Mutating a minibinder against a Moorella helix-turn-helix protein

The starting design is a 63-residue helical minibinder, modelled against a helix-turn-helix protein from Moorella, or possibly one domain of it.

Target: MRVELFKARKAKGLTQEKVALAVGIDRTVYTRIERGVRIPTVDVAIKIASLLGKQVEEIFLLENVHETHNFIGTLIPSGTEGK

Starting design: MRLSRRTRRRLARIVRAFRRGRISAEQAKAAIVRTFLRAEAETGEMVDPEEEDRFMAAIIDAQ

The predicted pose of the binder on its target:
């Protein structure tokens, strides 16, 4: 579960379906991204962060650092840490 | 999809275990995600996101 993504969405009063629609992805895809079982592309991550008024790093990089030792590189499948 | 009574009871046990300090917040969130993935694999349908929000909020809002 991407906790900061969950919190940011709830703070905006948005449903998962509304976020998915706004960024142009399937609701199922968004749900899996928020669950942390799917890594978004760079483009999708930027659109989600922009919609929620957050930095990409705020919602995709810092989740559960103390328990997952390799999380820093998980943001984007482009093969590098999110920068 | 609405959750079956069995799946709902399993989720309630996870939340209870967290509240009693038997599992960490990380363990509870992971167990909730696995429970939804299992239910969706068994039925072929996506669980209603509002159901997931309720169980996740019980863990995240208590942290």

The binder's second helix rests K29 on target V3 and brings V33 and E40 to target R35. Binder M46, in a loop, meets target T28 and T31, and the third helix lays P49, E52, D53, M56 and I60 along the target's surface.

The structures and all effects on binding come from a prediction model, so they are presumably fair guesses, but none is measured. Each step mutates the template, meaning the leading design at that point, and is compared with it.

What does D53P do? Binder D53 touches target F6 and forms salt bridges with R9 and K10, near the like-charged E34. The predicted effect is strongly negative, and the model cannot place the binder reliably. Proline removes the charge and probably disrupts the third helix.

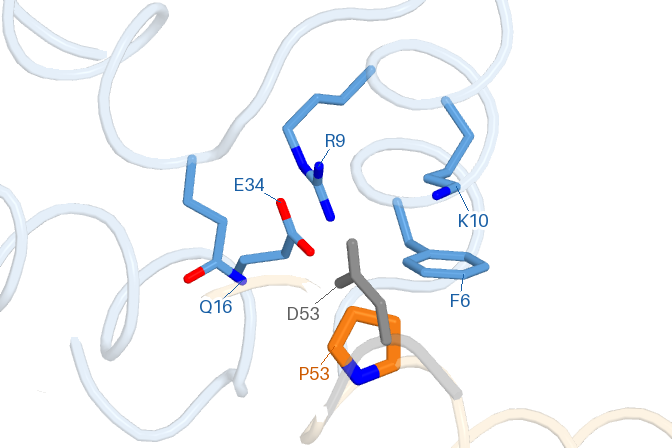
D53P near target F6, R9, K10 and E34, with the old side chain gray, the new one orange and target residues blue. These views use one predicted model apiece and draw its polar contacts as dashes; a bond that most other predictions lack is treated as absent in the text.

How do V33T and I60L fare together? Binder V33 touches target R35, while I60 lies against target V3, F6 and K7. The pair is far inferior by the score and leaves the binding position uncertain. Added polarity at 33 or altered branching at 60 could be responsible.

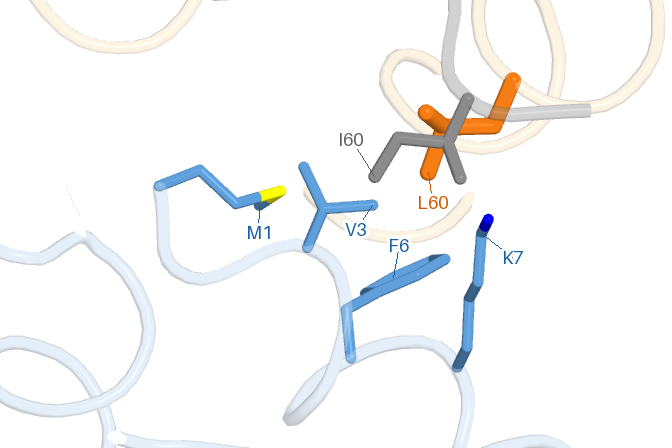
I60L beside target M1, V3, F6 and K7.

What about A57D, where the binder's alanine only grazes target F6? The predicted effect is negative. The aspartate contacts F6 and forms a salt bridge with target K10, so the contacts do not explain the loss. Holding a charge against an aromatic ring may cost more than the bridge returns.

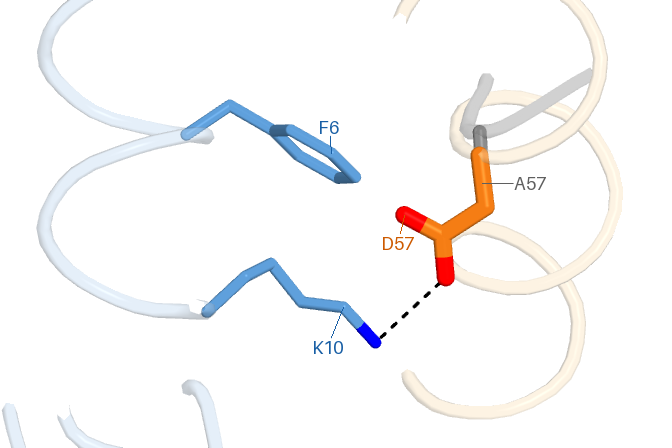
A57D with target F6 and K10.

What happens with E52K? Binder E52 lies against target R35 and forms a salt bridge with it. By the score the variant is far inferior, and no dependable arrangement emerges. Lysine presumably turns an attraction into a repulsion.

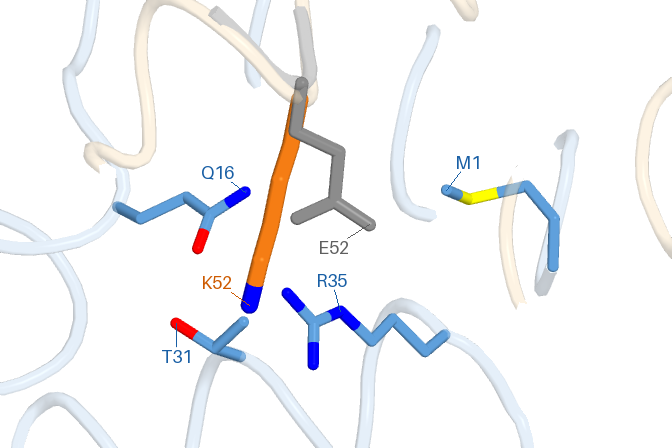
E52K near target Q16, T31 and R35, with the variant overlaid on the earlier design's pose.

How does P49E compare? Binder P49, early in the third helix, touches target Q16 and R27. The predicted effect is positive, and this becomes the template. Glutamate keeps those neighbors, reaches target T15, forms a salt bridge with R27 and hydrogen-bonds to the backbone of Q16 and E17. Binder V47 also gains a backbone hydrogen bond to R27. These bonds apparently outweigh the like charge of target E17.

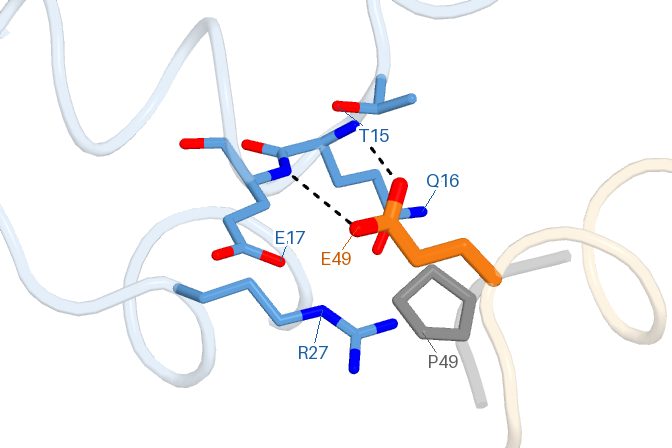
P49E among target T15, Q16, E17 and R27.

What comes of L37E? Binder L37, on the second helix, has only glancing contact with target R35 and V37. The variant is superior by the score, so E37 is carried forward. It forms salt bridges with target R32 and R35, though binder K29 loses touch with target M1. An acid likely suits this pair of arginines better than a hydrocarbon does.

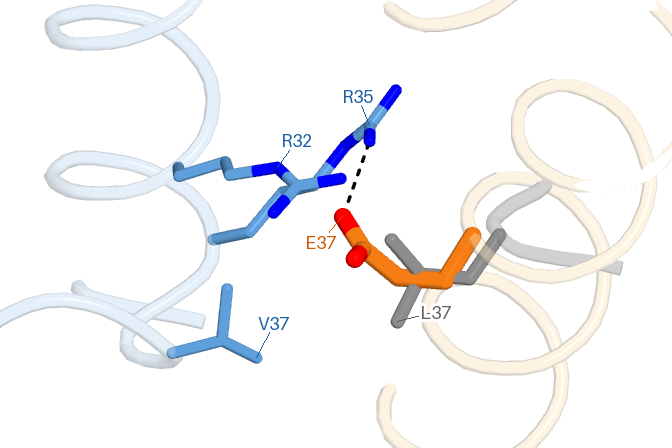
L37E with target R32, R35 and V37.

What does V47I do in the loop, where binder V47 hydrogen-bonds through its backbone to target R27? The predicted effect is neutral, and the template keeps valine. The bond survives, as one might expect when the side chain takes no part in it, and binder D53 picks up contact with target F6.

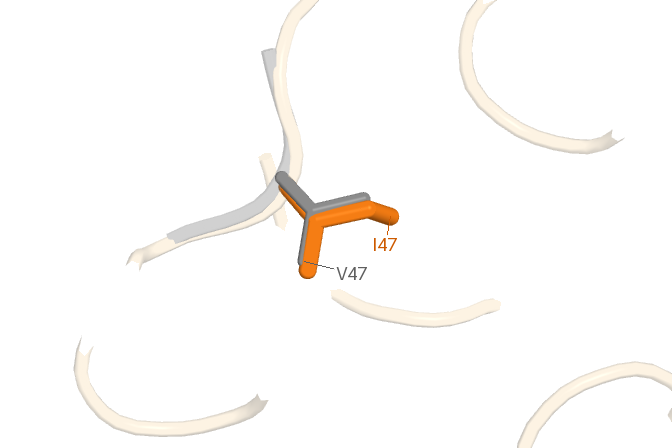
V47I, with no target residue near enough to draw.

How does F36D fare? Binder F36, on the second helix, just brushes target R35. The result is inferior by the score. Aspartate likewise only skims R35 and forms no salt bridge, while binder D53 gains contact with target F6. The contacts leave the loss unexplained, though aspartate is generally a poor helix former.

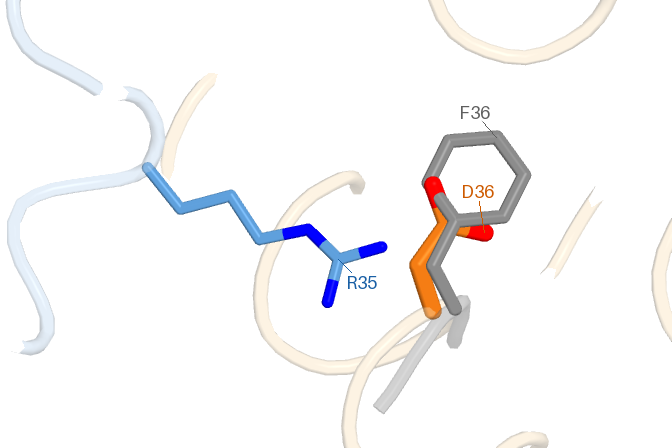
F36D near target R35.

What follows from M56Y? Binder M56 rests against target M1 and F6. Here the predicted effect is positive, and tyrosine joins the template. It keeps both partners, while binder K29 regains target M1, D53 gains F6, and I60 loses K7. A broad aromatic ring may fill this hydrophobic patch more fully.

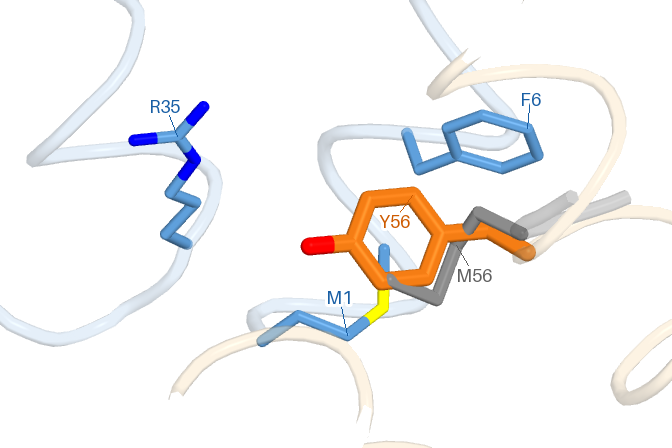
M56Y with target M1, F6 and R35.

What about E49W? Binder E49 touches target T15, Q16 and R27, bridging to R27 and bonding to the backbone of Q16 and E17. The predicted effect is large and negative. Tryptophan retains only the contacts with T15 and Q16. Elsewhere, binder I60 regains target K7, but V33 loses M1 and E37 loosens against R35. Bulk seems no substitute for the glutamate's polar bonds.

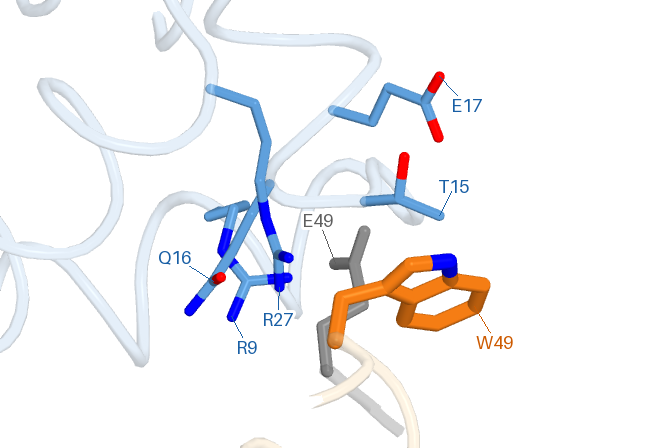
E49W near target T15, Q16, E17 and R27.

How do K29F and E52Y compare with the template? Binder K29 touches target M1 and V3, and E52 holds its salt bridge to target R35. Together they are far inferior by the score. F29 keeps the same partners, while Y52 touches target F6, Q16, T31, E34 and R35 and hydrogen-bonds to E34. The wider contact may not repay the lost salt bridge, but F29 could also contribute.

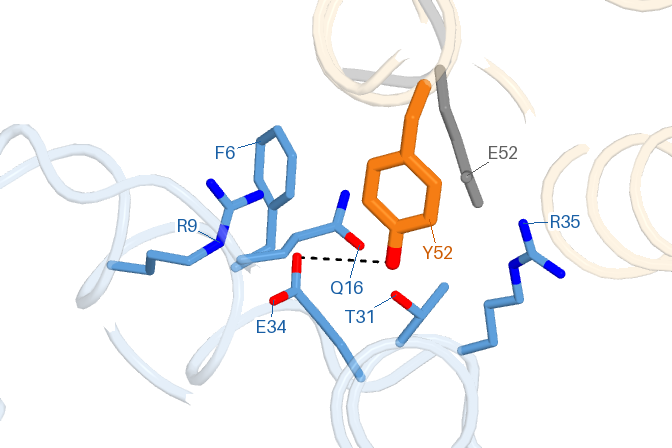
E52Y among target F6, Q16, T31, E34 and R35.

What does F36A do, given the binder phenylalanine's faint contact with target R35? The variant is about level by the score, and the template is unchanged. Alanine is similarly peripheral. The ring thus appears dispensable, which suggests that F36D suffers from aspartate itself rather than from lost bulk.

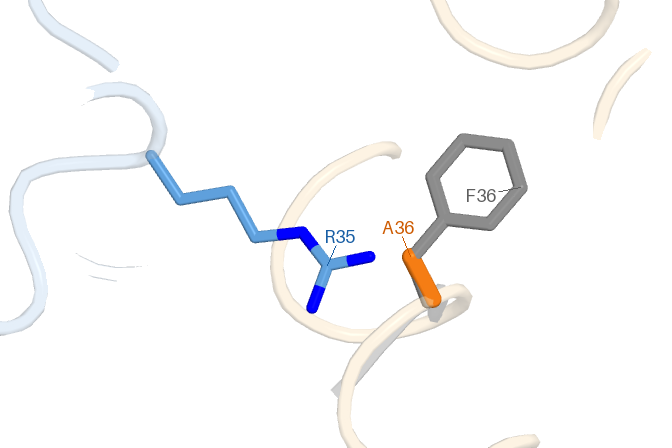
F36A near target R35.

And I60M? Binder I60 now sits against target M1, V3 and F6. The predicted effect is negative. Methionine keeps V3 and F6 but loses M1, so the stiffer, branched isoleucine may fit this surface better.

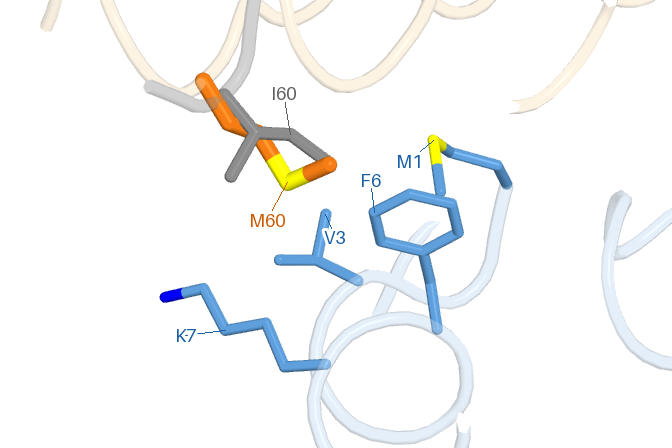
I60M beside target M1, V3, F6 and K7.

What happens when E52L replaces the binder glutamate that pairs with target R35? This variant ranks far inferior by the score. Leucine makes only marginal contact with target Q16, T31 and R35. Since it adds no positive charge, the result suggests that losing the acid is costly even without repulsion.

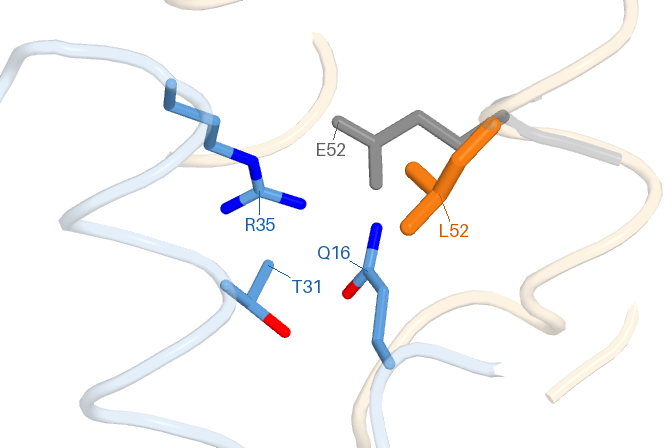
E52L with target Q16, T31 and R35.

What do F36L and V47P do together? Binder F36 grazes target R35, and V47 by now only skims target R27. Their predicted effect is positive, and both enter the template. L36 settles against R35, which P47 touches lightly. Binder D53 gains contact with target K10, while E37 loosens against R35 and M46 leaves R27 and T28. Leucine may fit the arginine's hydrocarbon stem, or proline may stiffen the loop, but neither is tested alone.

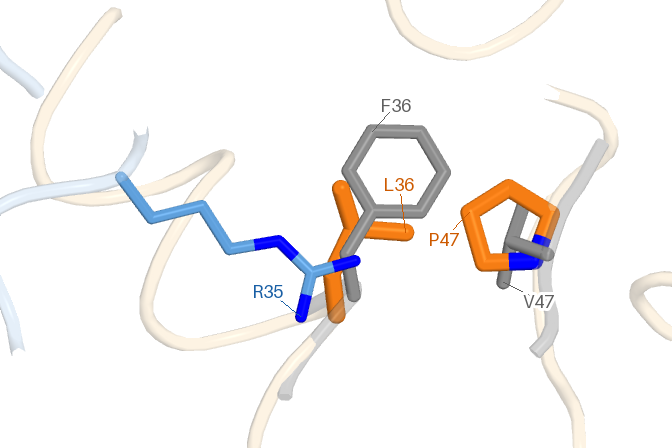
F36L and V47P near target R35.

How do E52S and Y56E fare? Binder E52 bridges to target R35, and Y56 covers target M1 and F6. The predicted effect is strongly negative, so the template stands. Serine makes no consistent contact. E56 still meets M1 and F6 but sits near the like-charged target E34, and binder D53 loosens against F6 and K10. The missing bridge and the misplaced acid could both matter.

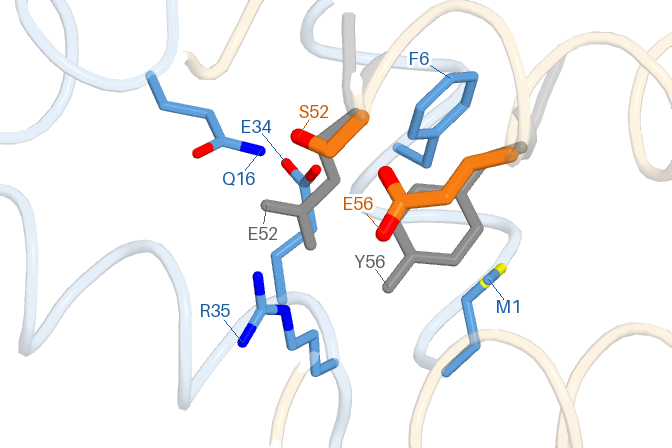
E52S and Y56E near target M1, F6, E34 and R35, with the old binder overlaid on the new pose.

The best design overall carries F36L, L37E, V47P, P49E and M56Y. It is far superior to the start by the score, and its interface is predicted with confidence.

Final design: MRLSRRTRRRLARIVRAFRRGRISAEQAKAAIVRTLERAEAETGEMPDEEEEDRFYAAIIDAQ

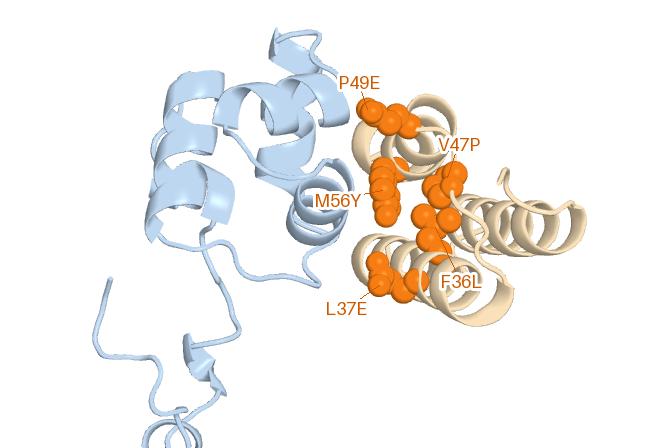
The final complex, with the target pale blue, the binder pale orange and side chains that differ from the start as orange spheres.

What does this target want from a binder? The predictions favor well-placed acids: binder E52, E40 and E37 around target R35, with E37 also reaching R32, and D53 facing target R9 and K10. They also favor glutamate at 49, which bonds to the backbone of target Q16 and E17, although its salt bridge to R27 is absent from the final model.

For the hydrophobic patch of target M1, V3 and F6, the predictions favor tyrosine at binder position 56 and isoleucine at 60, with K29 and V33 alongside. Positions 36 and 47 seem more tolerant, with leucine and proline favored as a pair.

They disfavor giving up E52, as well as proline at 53, tryptophan at 49, methionine at 60 and aspartate at 36 or 57. Even on this positively charged surface, an extra acid is predicted to help only where it fits.